Side-chain swaps in a minibinder against a Rhizobiaceae helix-turn-helix regulator

The site on this helix-turn-helix transcriptional regulator from Rhizobiaceae posed a mixed chemical problem. A binder had to cover hydrophobic and aromatic side chains, accommodate the mostly basic residues around them, and offer hydrogen-bond partners to exposed backbone.

Target sequence: MVAATLSADNDNLPDRLLKLRDVRCMTSLGTSTIYRKMKDGSFPRPRQLSEACVRWRESEIMDWIRALPAAA

Starting minibinder, 88 residues: GPPSLAEDAVALAREMRARGYPVGDDYEQADALPTRENQRFLLRFIRDNLDKFSAESLFFAAILVNQLDDEDIQREYAEIVREWRRRQ

Predicted starting complex, target first:
């Protein structure tokens, strides 16, 4: 309900592909935490661009951030 | 003892550093800012220890290896993955 105004004019901007460094910067998570969360299904997995290249979609990382519960 | 899956990337970086590879001062900082030199050392380490890698370990290694848009590094890693598959 409340988040509808966060990106009012930018709904259709191109989705960026992110490296691990970008994901760490955006989330403030360490590498081992990201790996652990991917294994247990609580963090988005990267997309496969080629046999040797994986990247995250920025929108999926932002959705994960937006879904985090508020601390008490 | 056998490495836990949750610590494969951390154990890898620590082992490389212990062997004198210049992977950076802190694993968490080093894996976020890979250099071409670190990428080449990682590729060599994987190739030299390929029999010790599982599909999961290679998946986590792929996240660390392909941080540069370097055509030669990408090609070398793809060759390593194909060789790993052939050994399975």
């Amino acid at each position: 309900m409340v988040a509808a105004t966060l990106s009012a004019d930018n709904d259709n901007l191109p989705d960026r592909l992110l490296k691990l460094r970008d994901v760490r910067c955006m989330t403030s998570l360490g590498t081992s935490t990201i790996y652990r969360k991917m294994k247990d299904g609580s963090f988005p997995r990267p997309r496969q661009l080629s046999e040797a290249c994986v990247r995250w979609r920025e929108s999926e990382i932002m959705d994960w951030i937006r879904a985090l519960p508020a601390a008490a | 003892g056998p490495p836990s899956l949750a610590e494969d990337a951390v154990a890898l970086a620590r082992e490389m550093r212990a062997r004198g590879y210049p992977v950076g001062d802190d694993y968490e900082q080093a894996d976020a800012l890979p250099t071409r030199e670190n990428q080449r050392f990682l590729l060599r380490f994987i190739r030299d220890n390929l029999d010790k890698f599982s599909a999961e370990s290679l998946f986590f290694a792929a996240i660390l290896v392909n941080q540069l848009d370097d055509e030669d590094i990408q090609r070398e890693y793809a060759e390593i993955v194909r060789e790993w598959r052939r050994r399975q």

Every structure and binding verdict here came from computation rather than experiment.

In the starting model, binder helix 3 laid F59, F60 and I63 over a patch formed by target L20, Y35, M38, P46 and W56. Binder N66 hydrogen-bonded to the backbone of target A52, and binder D69 paired with target K19 and R55. From binder helix 4, R82 and R85 formed salt bridges with target E51. Each mutant was built on and compared with the incumbent, the best design up to that point.

Entry for L64F/A78M: a predicted regression from the incumbent. In binder helix 3, L64 had only brushed target L20 and Y35, whereas the phenylalanine lay against L20 and T31. The methionine in helix 4 made firmer contact with target E51 than alanine had. Added contact did not explain the decline, and neither swap could be blamed separately. Both were dropped.

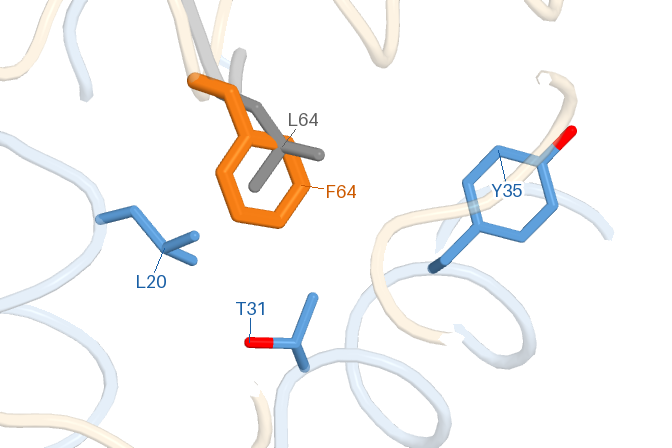
Binder swap L64F near target L20, T31 and Y35, with the old side chain gray, the new one orange and target residues blue. In every panel, a dashed line is a polar contact in that particular model; only those that persist from model to model count as bonds in the text.

Between the incumbent and the I63T/L68D mutant, the better predicted binder was the incumbent. Binder I63 had nestled among target L20, Y35, M38 and W56. Threonine kept only the W56 packing and hydrogen-bonded to Y35, while the backbone of binder F60 lost its bond to that tyrosine. Binder loop position 68 grazed target K19 either way. Lost hydrophobic coverage seemed the likeliest cause, although the swaps were not separated.

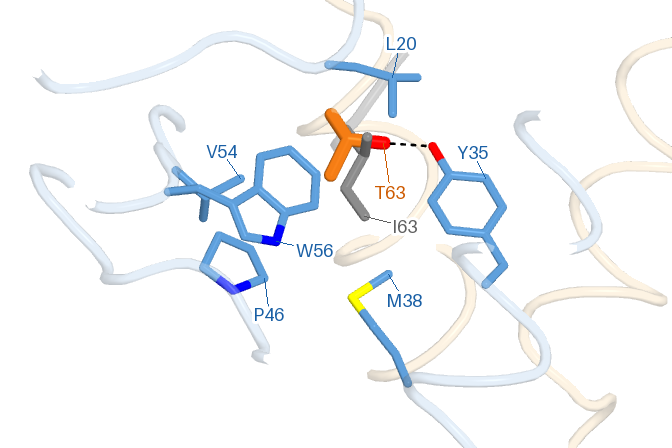
Binder swap I63T among target L20, Y35, M38 and W56.

If A62R were made, binding would be expected to suffer badly. Binder A62, in helix 3, had no stable contact with the target, and with arginine there the complex could not be modelled reliably. No new contacts were available to interpret, but a long, charged side chain plausibly did not fit where a methyl group had. The starting design remained the incumbent.

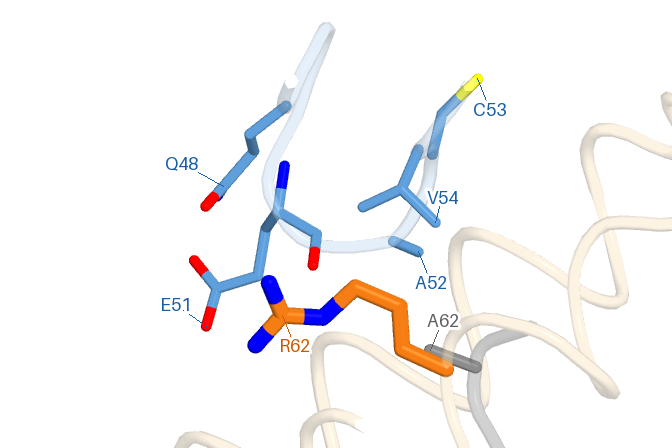
Binder swap A62R with target Q48, E51, A52, C53 and V54.

Entry for P34R: essentially no predicted change from the incumbent. The proline, in a binder loop, had made no lasting contact. Arginine leaned against target R21, bringing like charges together, and binder L33 lost its own contact with R21. The new packing may have roughly offset those costs. The swap was not kept.

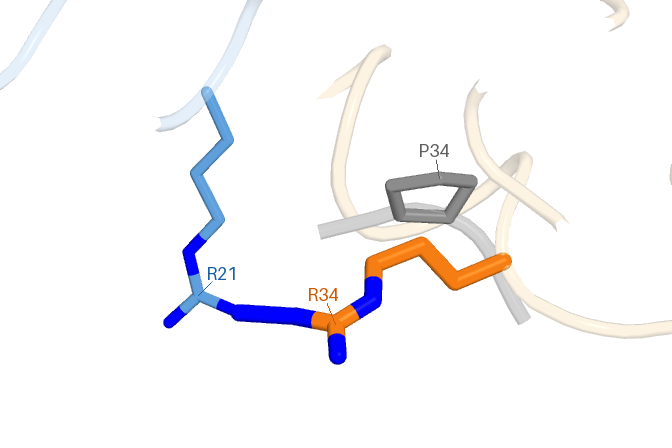
Binder swap P34R beside target R21.

Of the incumbent and the F60W/Q67E mutant, neither was predicted to bind appreciably better. In binder helix 3, tryptophan preserved the contacts of F60 with target Y35, M38 and K39 and also reached R45. Glutamate, replacing a loosely engaged glutamine, touched target L20 and made backbone-mediated hydrogen bonds with K19, L20 and R21. Binder Y27 gained a backbone bond to target T31, but binder I63 and R82 stopped packing against target M38 and E51, respectively. Gains and losses apparently cancelled, and the incumbent stayed.

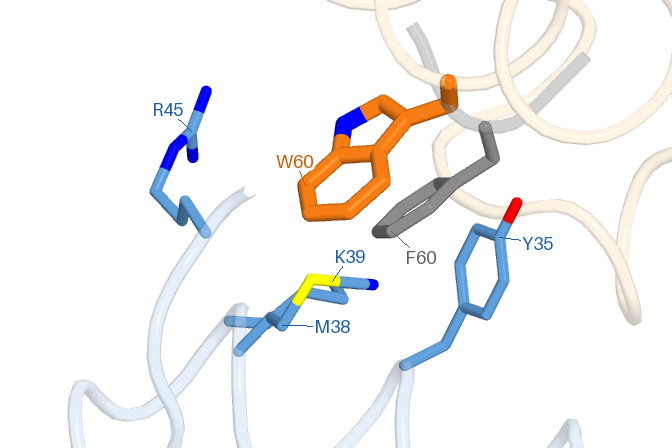
Binder swap F60W with target Y35, M38, K39 and R45.

With A9P, binding was predicted to improve. In binder helix 1, alanine had rested on target Y35, and proline covered both Y35 and T31. Elsewhere, binder E7 gained a salt bridge with target K39, and binder L64 settled against target Y35. The compact, rigid ring probably added nonpolar surface while helping to seat this end of the binder. This mutant became the incumbent.

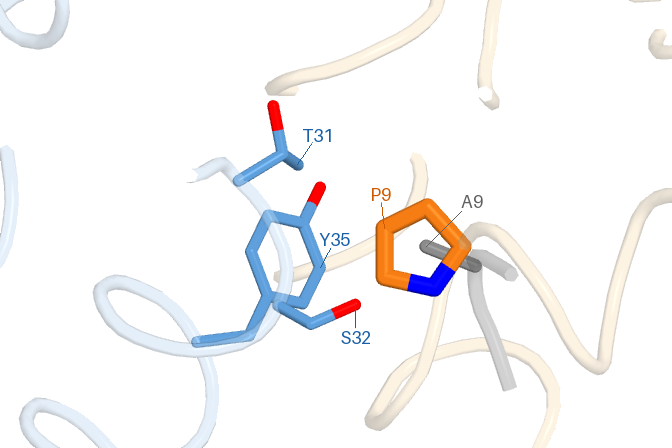
Binder swap A9P with target T31, S32 and Y35.

Entry for F59L/A62Y: a large predicted regression. In the incumbent, binder F59 spanned target R45, P46 and V54, and binder A62 now touched V54 too. Leucine retained only V54. Tyrosine lay along target A52, C53 and V54, hydrogen-bonding to R55 and the V54 backbone. However, the binder shifted, its P9 leaving target T31 and its N66 losing a bond to the target V54 backbone. Crowding at position 62, lost aromatic surface at 59, or both could have been responsible. Neither swap was retained.

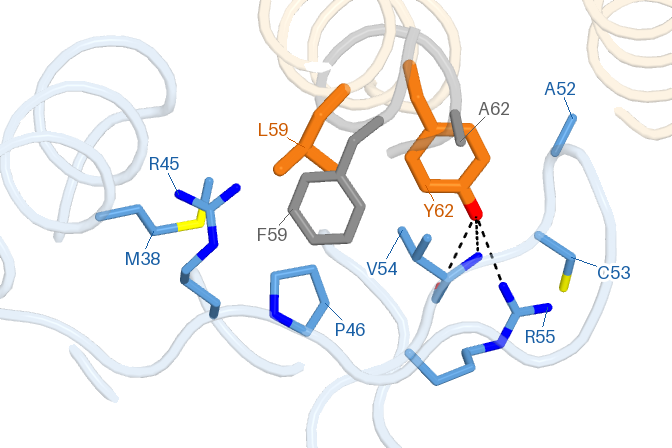
Binder swaps A62Y and F59L with target R45, P46, A52, C53, V54 and R55.

Between the incumbent and D31W/L64Y, the incumbent was by far the better predicted binder and was kept. Binder loop residue D31 had skimmed target R24, and tryptophan merely skimmed T31 instead. Tyrosine at binder position 64 largely gave up leucine's contact with target Y35. Binder Q67 gained a bond to the target R21 backbone, but binder A30 and L33 let go of target R24 and R21, respectively. The added bulk seemed to unsettle the loop without finding a useful surface of its own.

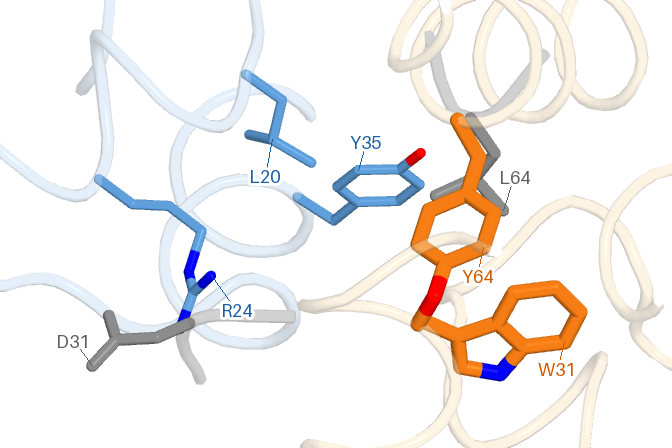
Binder swaps L64Y and D31W with target L20, R24 and Y35.

If E7N/L68G were made, binding would be expected to weaken. Asparagine at binder position 7 still touched target K39 but lacked the charge for glutamate's salt bridge. Glycine at 68, like leucine, hardly met target K19, yet neighbouring binder D69 lost its salt bridge with target R55. Poorer charge pairing was a reasonable explanation, and both loop swaps were discarded.

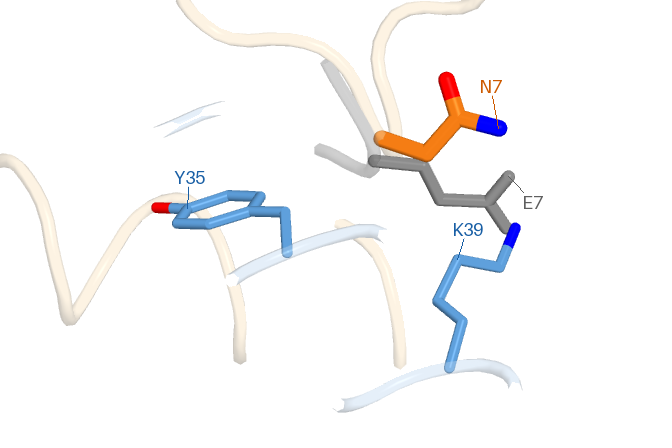
Binder swap E7N with target Y35 and K39.

Entry for P9R/D69T: a steep predicted regression. Arginine at binder position 9 abandoned proline's packing against target T31 and Y35 and sat near the like-charged target R24. Threonine at 69 reduced the salt bridges with target K19 and R55 to a hydrogen bond with K19. Both swaps made the binder more positive against a basic surface, so either may have hurt. The incumbent stood.

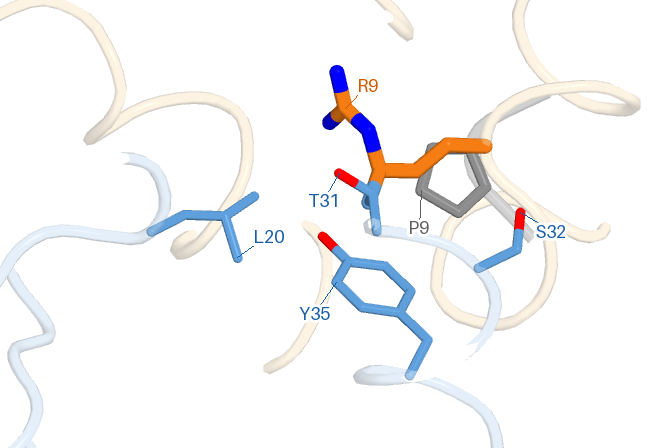
Binder swap P9R with target L20, T31, S32 and Y35.

Of the incumbent and Y77F, neither emerged as the better predicted binder. Both rings, on binder helix 4, rested against target A52, although binder N66 lost its packing with target C53 in the mutant. The hydroxyl at position 77 therefore appeared dispensable. With nothing gained, tyrosine stayed.

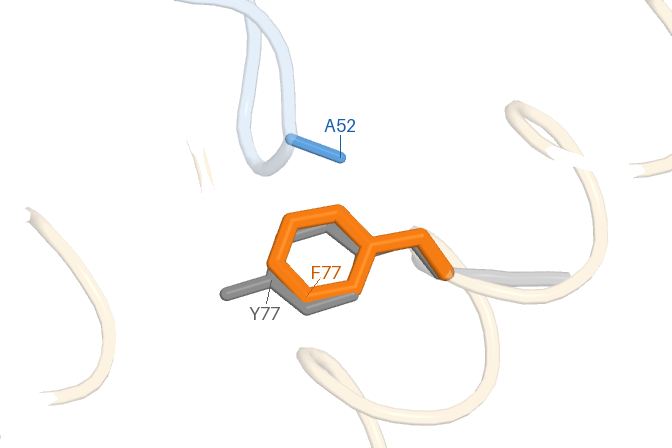
Binder swap Y77F beside target A52.

With A62E/N66H, binding was predicted to be severely compromised. Binder A62 had sat against target V54, while binder N66 touched target C53 and hydrogen-bonded to R55 and the backbone of A52 and V54. The mutant gave no trustworthy binding arrangement and was set aside. Glutamate may have crowded the target strand, and histidine may have failed to reproduce the amide's bonding geometry.

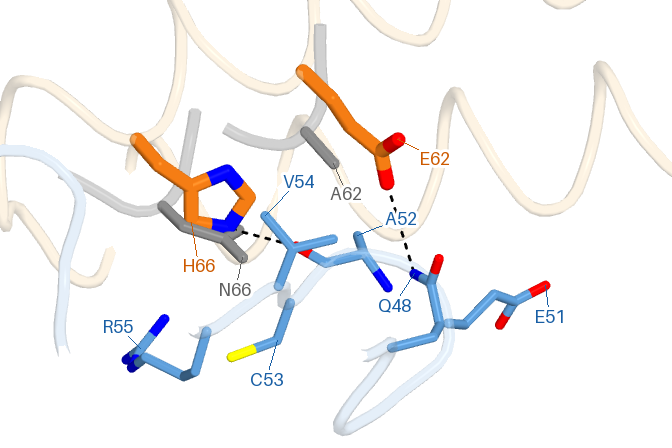
Binder swaps N66H and A62E with target A52, C53, V54 and R55.

Entry for A32P/Q67E: a predicted regression, so neither swap was carried forward. Proline removed a faint contact between binder loop position 32 and target R24. Glutamate at 67 stayed against target L20 and added a salt bridge with R24. Binder V10 and A13 now met target Y35, and binder V23 met T31, but binder P9 lost both of those partners and binder E7 lost its salt bridge with target K39. This rearrangement may have cost more than the new charge pair returned.

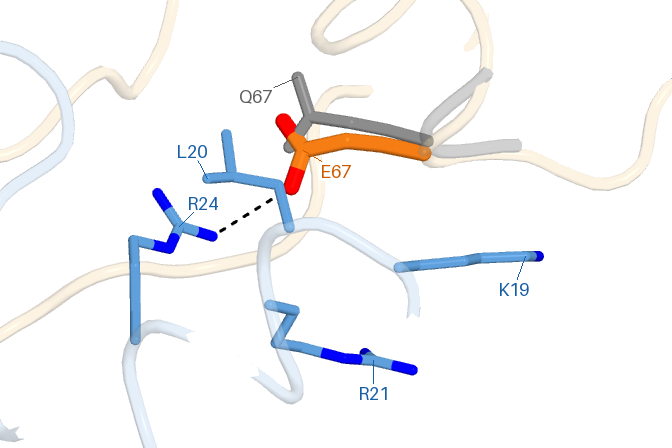
Binder swap Q67E with target K19, L20, R21 and R24.

When A62R was made on the A9P background, the better predicted binder was the incumbent, by a wide margin. This time the arginine could be placed: it kept alanine's contact with target V54, touched A52 and bonded to the E51 backbone. Binder F59, however, came away from target V54. Every mutant with a larger residue at 62 had fared much worse, suggesting that close approach to the target strand needed a small side chain. Alanine stayed.

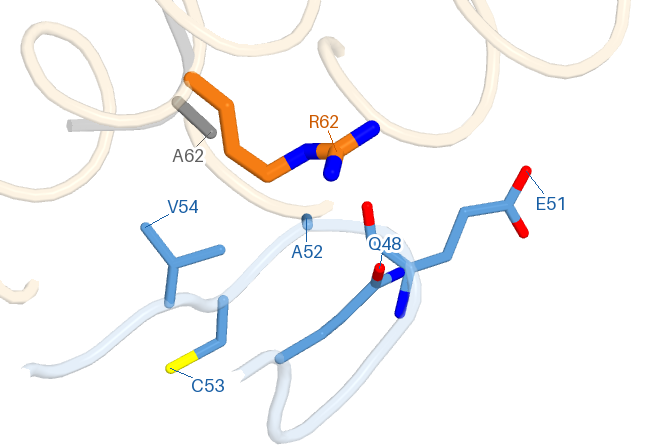
Binder swap A62R near target Q48, E51, A52, C53 and V54.

If L64P were made, binding would be expected to fall sharply. Proline scarcely reached target Y35, where leucine had packed, and adjacent binder I63 lost target M38. New contacts from binder D8, D31 and Q67 to target S32, R21 and K19, respectively, did not compensate. Proline lacks the backbone NH needed within a helix, so it probably distorted helix 3. It was rejected.

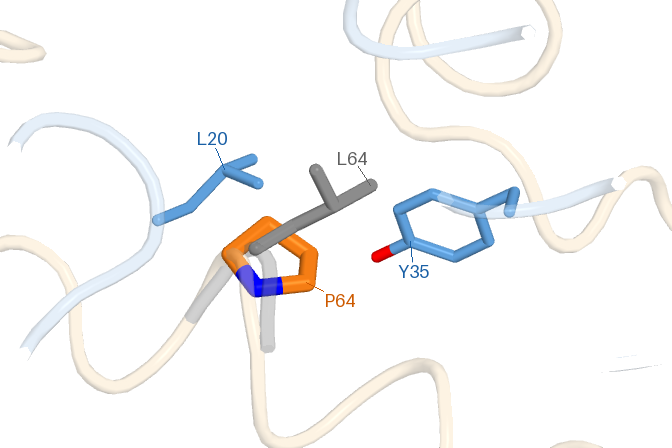
Binder swap L64P with target L20 and Y35.

Entry for V81N: a predicted regression from the incumbent. Valine in binder helix 4 had only grazed target E51. Asparagine packed against it and bonded to its backbone, while binder R82 lost its packing there. The contacts did not clearly explain the result, though asparagine's low helix propensity may have contributed. Valine was retained.

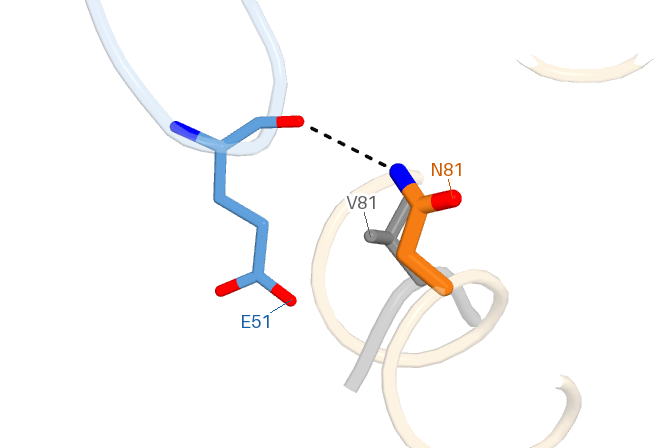
Binder swap V81N beside target E51.

Between the incumbent and A30G/Q74Y, the better predicted binder was the mutant. In binder helix 4, Q74 had hardly reached target A52, whereas tyrosine covered A52 and C53 and hydrogen-bonded to R55. Binder N66 gave up its packing with target C53. Glycine at binder loop position 30 preserved the backbone bond to target R24. The new contacts pointed toward the tyrosine, but its effect was not separated from that of glycine. Both swaps entered the incumbent.

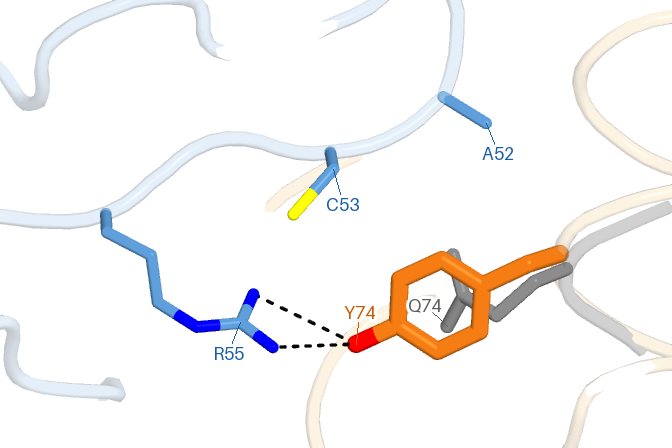
Binder swap Q74Y with target A52, C53 and R55.

With Y74F/Y77L, binding was predicted to be compromised. Phenylalanine at binder position 74 kept target C53 but lost A52 and, having no hydroxyl, the bond to R55. Leucine at 77 still touched target A52. The losses at 74 offered a plausible reason, although removing the ring at 77 could also have mattered. Both tyrosines stayed.

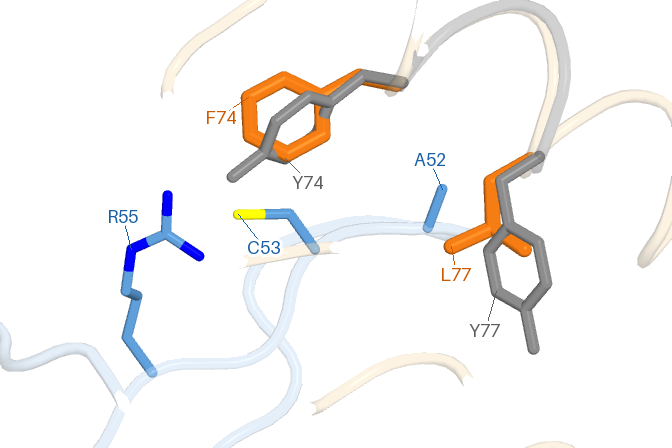
Binder swaps Y74F and Y77L with target A52, C53 and R55.

The best design overall carried A9P/A30G/Q74Y. It was predicted to bind far better than the starting minibinder, and its interface was modelled with confidence.

Final sequence: GPPSLAEDPVALAREMRARGYPVGDDYEQGDALPTRENQRFLLRFIRDNLDKFSAESLFFAAILVNQLDDEDIYREYAEIVREWRRRQ

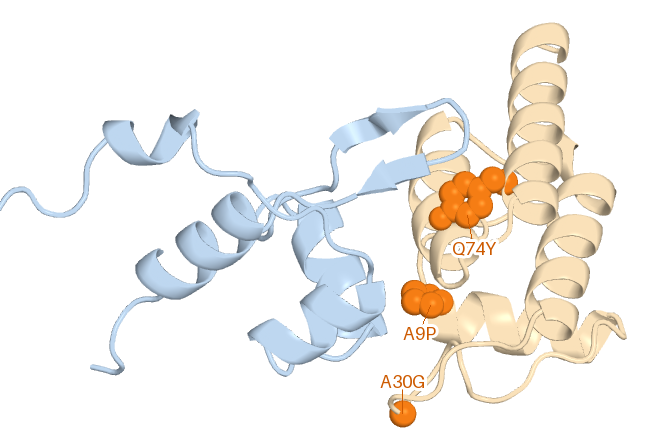
The whole final complex, with the target pale blue, the binder pale orange and the side chains that differ from the start as orange spheres.

Taken together, the predictions favored a hydrophobic centre on binder helix 3: F59 against target R45, P46 and V54, an aromatic residue at 60 against target Y35, M38 and K39, I63 in the patch around target L20 and W56, and L64 beside target Y35. Binder P9 extended that coverage over target T31, S32 and Y35. Along the target strand, they favored a small alanine at binder position 62 and an asparagine at 66 able to bond to exposed backbone. The best model also combined binder G30 with Y74, whose ring and hydroxyl suited target A52, C53 and R55, while tyrosine and phenylalanine served about equally at binder position 77.

Around the rim, the favored design matched charges. Binder D31, E56 and D69 paired with target R24, R45 and K19/R55, respectively, and binder R82 and R85 with target E51. Binder E7 still touched target K39, though without a salt bridge in the final model. The predictions went against mutants that enlarged binder position 62, put proline or an aromatic ring at 64, made 63 or 81 polar, or removed acids facing the basic rim, although several of these lessons rested on paired swaps. New contacts often brought no predicted benefit when established ones were displaced.